Engineer: The surface this minibinder covers on Colicin D from Snodgrassella is a lysine-rich helical stretch and its neighbouring loops.

Target: MGNAGKGTSANSLAGELTGITQKQLDKKFKHAADFGITTTKKNPETFGQYETAIKNHMGDSATKPQGTYGFVKDSKVFFNSSTNNAVVLDSSGNFVTGFKLTPGTAQYDNYMKNGVLR

Starting binder: QLYKFNNIEIEIEYSVGGKFYNEKFTVNLDKAYSKEELVEIALKEILKRLKKGARNVDLSISAPDAKNEKDKDAISEIMQEVFLKMKEIEKQQ

Computed backbone of the complex, before any changes:
Amino acid sequence: MGNAGKGTSANSLAGELTGITQKQLDKKFKHAADFGITTTKKNPETFGQYETAIKNHMGDSATKPQGTYGFVKDSKVFFNSSTNNAVVLDSSGNFVTGFKLTPGTAQYDNYMKNGVLR
Amino acid sequence: QLYKFNNIEIEIEYSVGGKFYNEKFTVNLDKAYSKEELVEIALKEILKRLKKGARNVDLSISAPDAKNEKDKDAISEIMQEVFLKMKEIEKQQ
């Protein structure tokens, strides 16, 4: 794999995301608004928008690996300080969940202090 | 507006004292219900299963019978409302 066409971002984490299933997008769709998908309607178009938003999160230069997600063994959390969104991947890089952490909440404070998202 | 689903499937994730729990269950439904009634039914069933001291509750709700757009939209709205109500209950504890 050559670097010539893809070597411009040392901080890009897009490659960590290896899979997103429609089943998981459906299961976690209540969080889609955090990623800019403001409808509750679930159809191929809105699932595609949600998937694209998750991919954009992983490719955003402000997204950093930070902490763990206790409900899934060996999972990784990828936090974006510009949006306050977190995306969780399992050990194989499959999308688990994602949502916005709101400053001033116990969840946000615990994550920032202890590195544990849930 | 009433919706007829034979059942809804619910998964919950939560923590108690640093331990993590994931539970999946099915709620069988005997007739058509309004969205508001389905929210209350789902919420009641979730609260029955949460261990004392549960925190960081997350959930998902699906209906195998939700085939058309109207039914799928209703389930999505029900899931979101149940989640918001659970967050409010958790906040008051």

How are the substitutions assessed?

Analyst: Every structure, and every verdict on whether binding improves, weakens or holds, is computed rather than measured. Each variant builds on the best design so far, and residues belong to the binder unless I assign them to the target.

Engineer: E13 forms a salt bridge with target K28 and touches target F71, while S60 rests against target K27. What do E13R and S60A do?

Analyst: Predicted affinity is much lower, with no reliable binding pose. Reversing a charge beside a lysine is a plausible cause, though the substitutions are not separated.

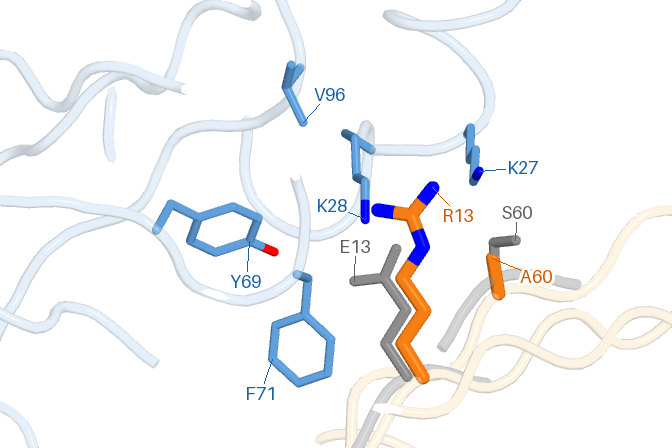
E13R and S60A are overlaid on the earlier pose near target K27, K28 and F71, with old side chains gray, new ones orange and target residues blue. Here and below, any dashes link polar atoms that lie close in one sampled model; the text goes by what most predictions agree on, which may be fewer bonds.

Engineer: And F20K with K72L? F20 lies against target G70, F71 and R118; K72 has no steady partner.

Analyst: The pair is predicted to be strongly deleterious, and the binder's placement becomes uncertain. Lysine probably replaces aromatic packing poorly, especially beside an arginine.

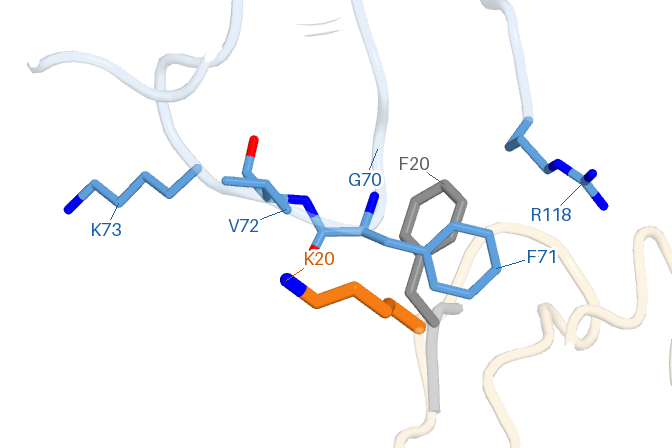
F20K is superimposed on the earlier pose beside target G70, F71 and R118.

Engineer: What about S60Y alone, where the third strand meets target K27?

Analyst: Predicted affinity is much higher, making this the best design so far. Tyrosine lies against target D26 and K27 and hydrogen-bonds to that aspartate, apparently covering surface that serine cannot reach.

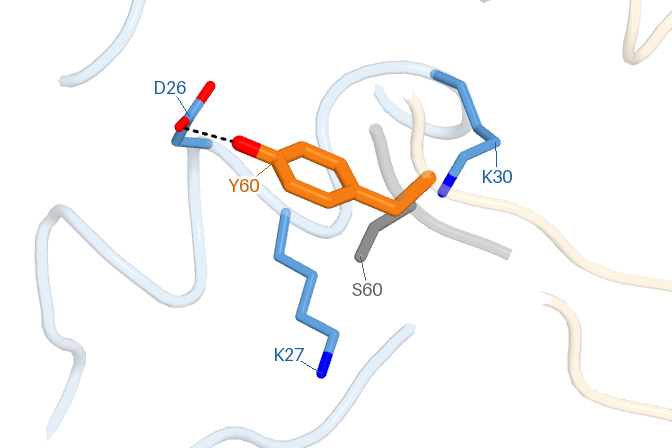
S60Y appears with target D26, K27 and K30.

Engineer: In the second helix, D73 makes a salt bridge with target K41. How does D73E fare?

Analyst: The predicted effect is strongly negative. Glutamate touches target K41 and hydrogen-bonds to target T40, but the bridge is gone. With charge unchanged, side-chain length seems to matter.

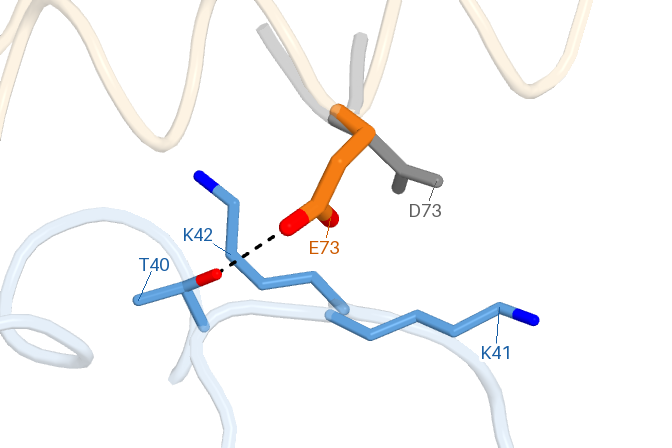
D73E is shown beside target T40, K41 and K42.

Engineer: Take I12L, S15N and N22E, on the first two strands. Only S15 reaches the target, grazing its F71.

Analyst: Together they are predicted to be beneficial, and all carry forward. E22 meets target F71, N15 brushes target R118, and L12 makes no lasting contact. The added coverage may outweigh N56's lost packing against target R118.

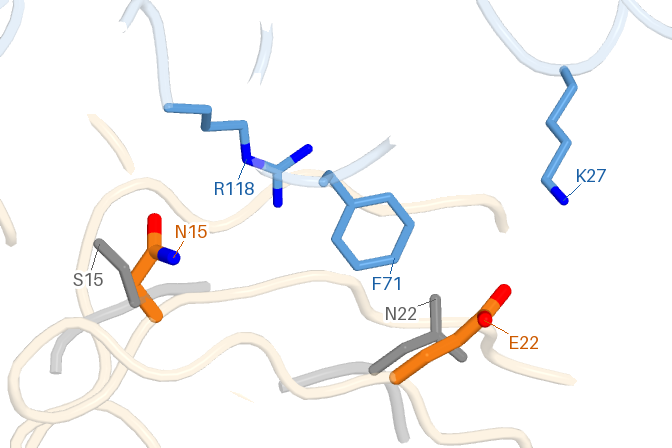
N22E and S15N appear with target K27, F71 and R118.

Engineer: E11 and D73 form salt bridges with target K27 and K41, respectively. What follows from E11K and D73F?

Analyst: Predicted affinity is far lower, and no dependable complex emerges. Removing both acids from a lysine-rich interface likely spoils the charge match.

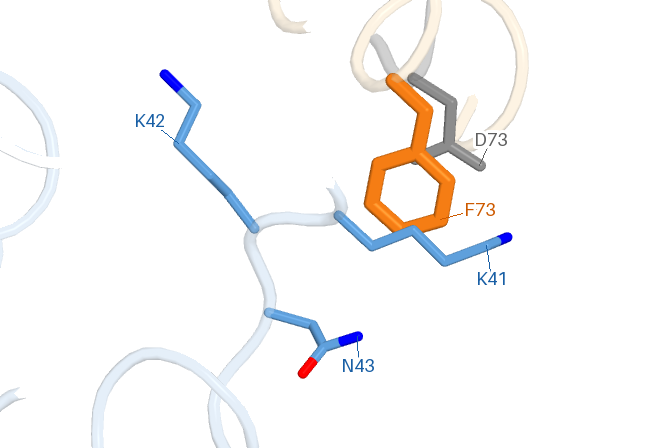
D73F is placed on the earlier pose near target K41, K42 and N43.

Engineer: How about E11Q, N15L and S76Q? E11 pairs with target K27, N15 skims target R118, and S76 hydrogen-bonds to the backbone of target T40.

Analyst: This variant is predicted to be highly deleterious, with its pose unresolved. Lost charge or crowding at position 76 could be responsible.

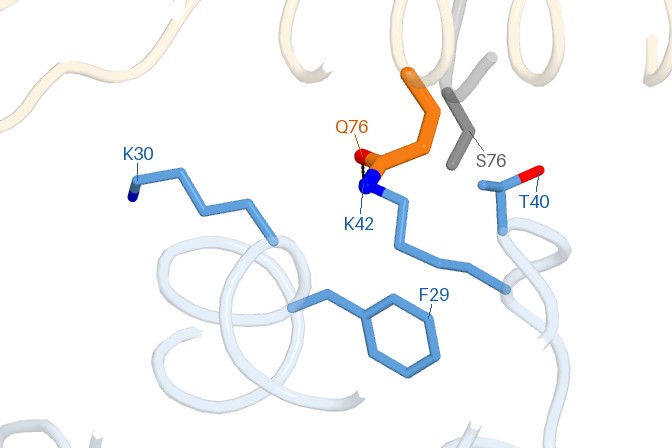
S76Q is drawn with target K30, T40 and K42.

Engineer: L59 touches target K30 and bonds to it through the backbone; Y60 hydrogen-bonds to target D26. What of L59K with Y60F?

Analyst: The predicted effect is large and negative. K59 keeps the backbone bond but not the packing, while F60 packs without a hydrogen bond. E13 also loses its bonds to target R118. Both the missing hydroxyl and the added positive charge may contribute.

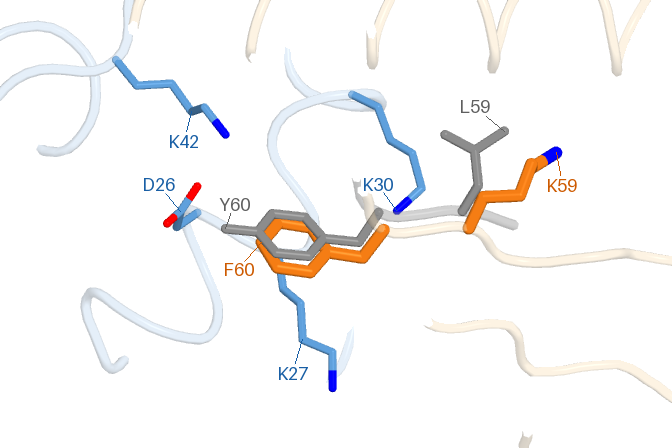
Y60F and L59K appear beside target D26, K27 and K30.

Engineer: And N15D with F83M? N15 lightly touches target R118, and F83, in the second helix, sits against target K30 and H31.

Analyst: Predicted affinity is lower. D15 stays marginal, M83 misses target H31, and Q80 loses a hydrogen bond to the backbone of target K30. A flat ring may fill this patch better than flexible methionine.

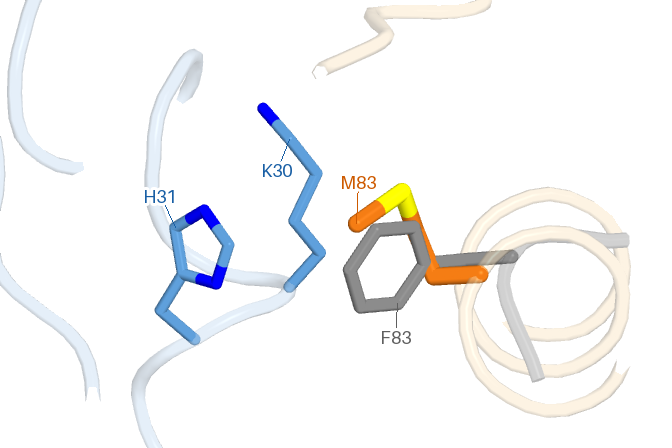
F83M is shown against target K30 and H31.

Engineer: Y21 and M79 only graze target F71 and K42, respectively. What happens with Y21F and M79D?

Analyst: The predicted effect is positive, and both are kept. F21 remains peripheral, while D79 forms a salt bridge with target K30, the likelier contributor. S76 also gains contact with target K42, although Q80 loses its hydrogen bond.

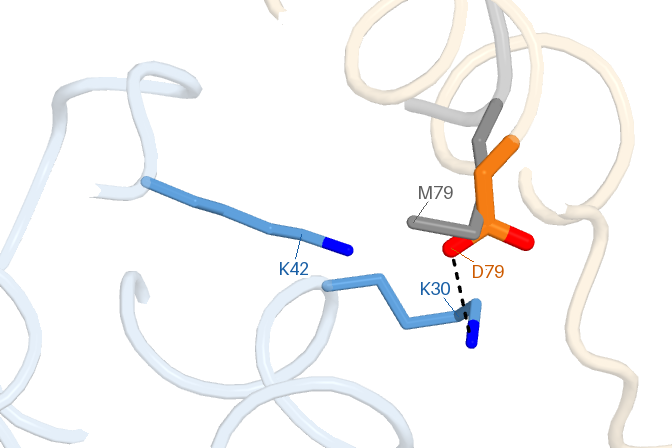
M79D appears with target K30 and K42.

Engineer: Consider G18K and F83K. G18 sits in a loop without stable target contact, and F83 covers target K30 and H31.

Analyst: They are predicted to be strongly deleterious, leaving no trustworthy pose. Lysine at 83 would plausibly sacrifice ring packing and repel target K30.

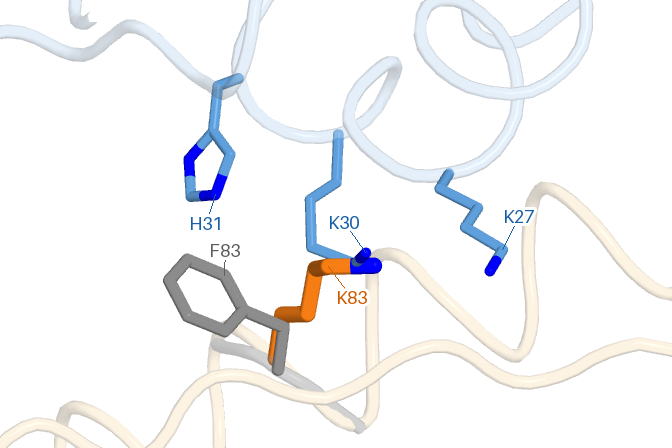
F83K is overlaid on the earlier pose near target K27, K30 and H31.

Engineer: What about E13I and Y60H? E13 contacts target K28 and F71, and Y60 contacts target D26 and K27.

Analyst: Here predicted affinity is lower. I13 still touches target F71 but cannot form the salt bridge, H60 retains only target K27, and F20 slips off target R118. The lost polar bonds probably account for some of the drop.

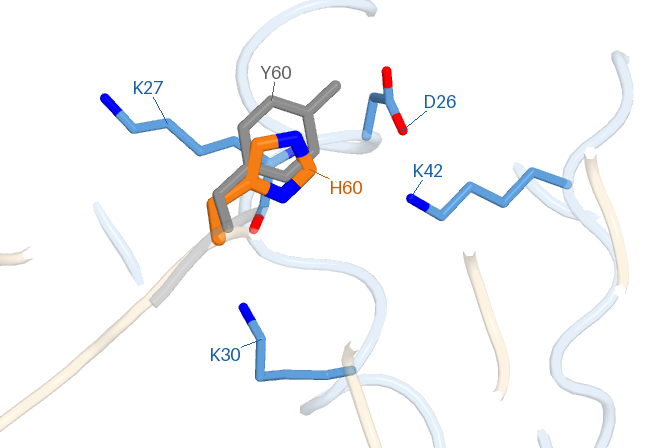
Y60H is drawn beside target D26 and K27.

Engineer: And E11D, Y60F and F83R together? E11 bridges to target K27, Y60 bonds to target D26, and F83 leans on target K30 and H31.

Analyst: Their predicted effect is strongly negative, and the binder cannot be placed with confidence. A shorter acid, a missing hydroxyl and an arginine facing lysine are all possible causes.

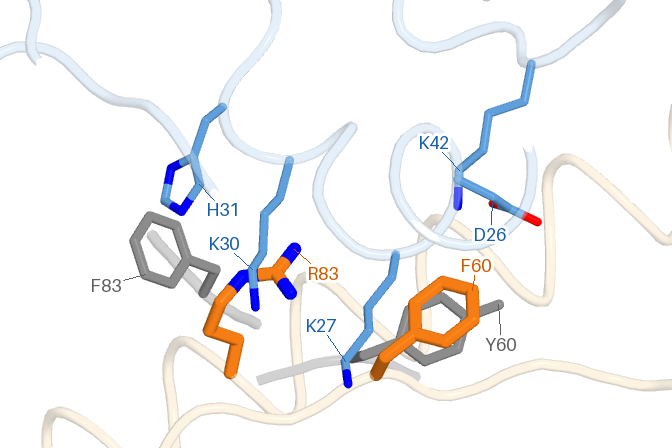
Y60F and F83R appear with target D26, K27, K30 and H31.

Engineer: E22 rests on target F71, and D73 pairs with target K41. How do E22M and D73F compare?

Analyst: They are predicted to be deleterious. M22 scarcely reaches target F71, and F73 touches target K41 without a salt bridge. S76 loses its hydrogen bond, though E13 gains one to target Y69. As with D73E, losing the bridge seems costly.

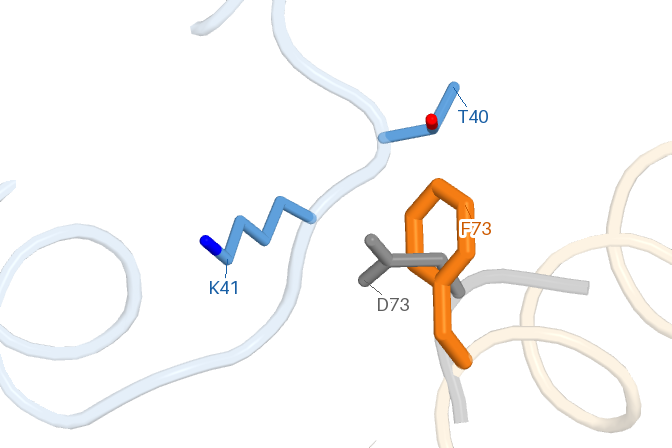
D73F is shown with target T40 and K41.

Engineer: D58 forms a salt bridge with target K28 and a hydrogen bond with target H31, while L59 makes a backbone bond with target K30. What do D58E and L59K give?

Analyst: Much lower predicted affinity, without a credible pose. Glutamate may be too long, but L59K also appears in another steep drop, so D58E cannot be singled out.

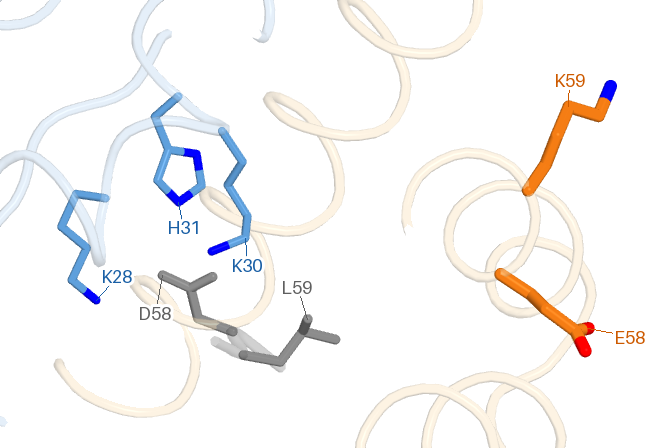
D58E and L59K are superimposed on the earlier pose beside target K28, K30 and H31.

Engineer: What about F21A and Q80Y? F21 brushes target F71, and Q80 lies against target K30.

Analyst: Predicted affinity is higher, so both stay. A21 remains marginal, while Y80 spans target K30 and T40. The ring's broader packing is a likely reason, though it is never isolated.

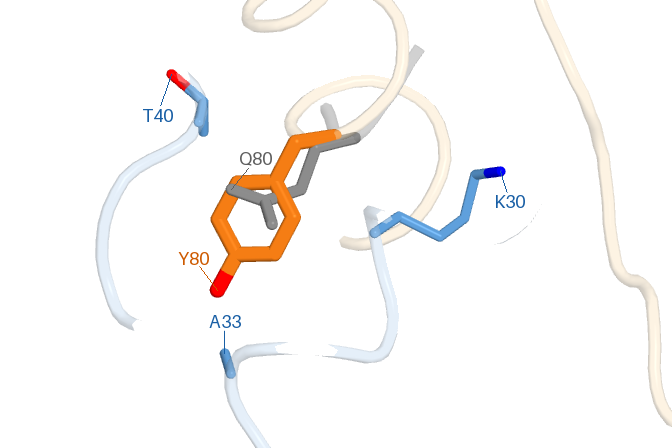
Q80Y appears with target K30, A33 and T40.

Engineer: Which design comes out best overall?

Analyst: That last variant, whose predicted affinity is far higher than the starting binder's. It carries I12L, S15N, Y21A, N22E, S60Y, M79D and Q80Y.

Its sequence: QLYKFNNIEIELEYNVGGKFAEEKFTVNLDKAYSKEELVEIALKEILKRLKKGARNVDLYISAPDAKNEKDKDAISEIDYEVFLKMKEIEKQQ

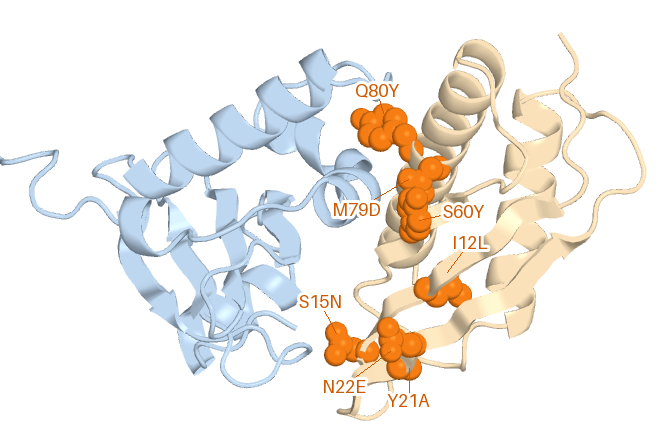
The whole final complex shows the target in pale blue, the binder in pale orange and the side chains changed from the start as orange spheres.

Engineer: So what does this target want from a binder?

Analyst: The predictions favor acids facing its lysines: E11 for target K27, E13 and D58 for target K28, D79 for target K30, and D73 for target K41. They also favor aromatic packing, with F20 against target G70, F71 and R118, Y80 against target K30 and T40, and F83 against target K30 and H31. Y60 combines packing with a hydrogen bond to target D26, while N56, L59 and S76 supply hydrogen bonds involving backbone atoms.

The evidence is clearest for tyrosine at 60 and aspartate at 73, since the other substitutions come in combinations. The predictions argue against adding positive charge at the interface, removing well-packed rings, and assuming that aspartate and glutamate are interchangeable.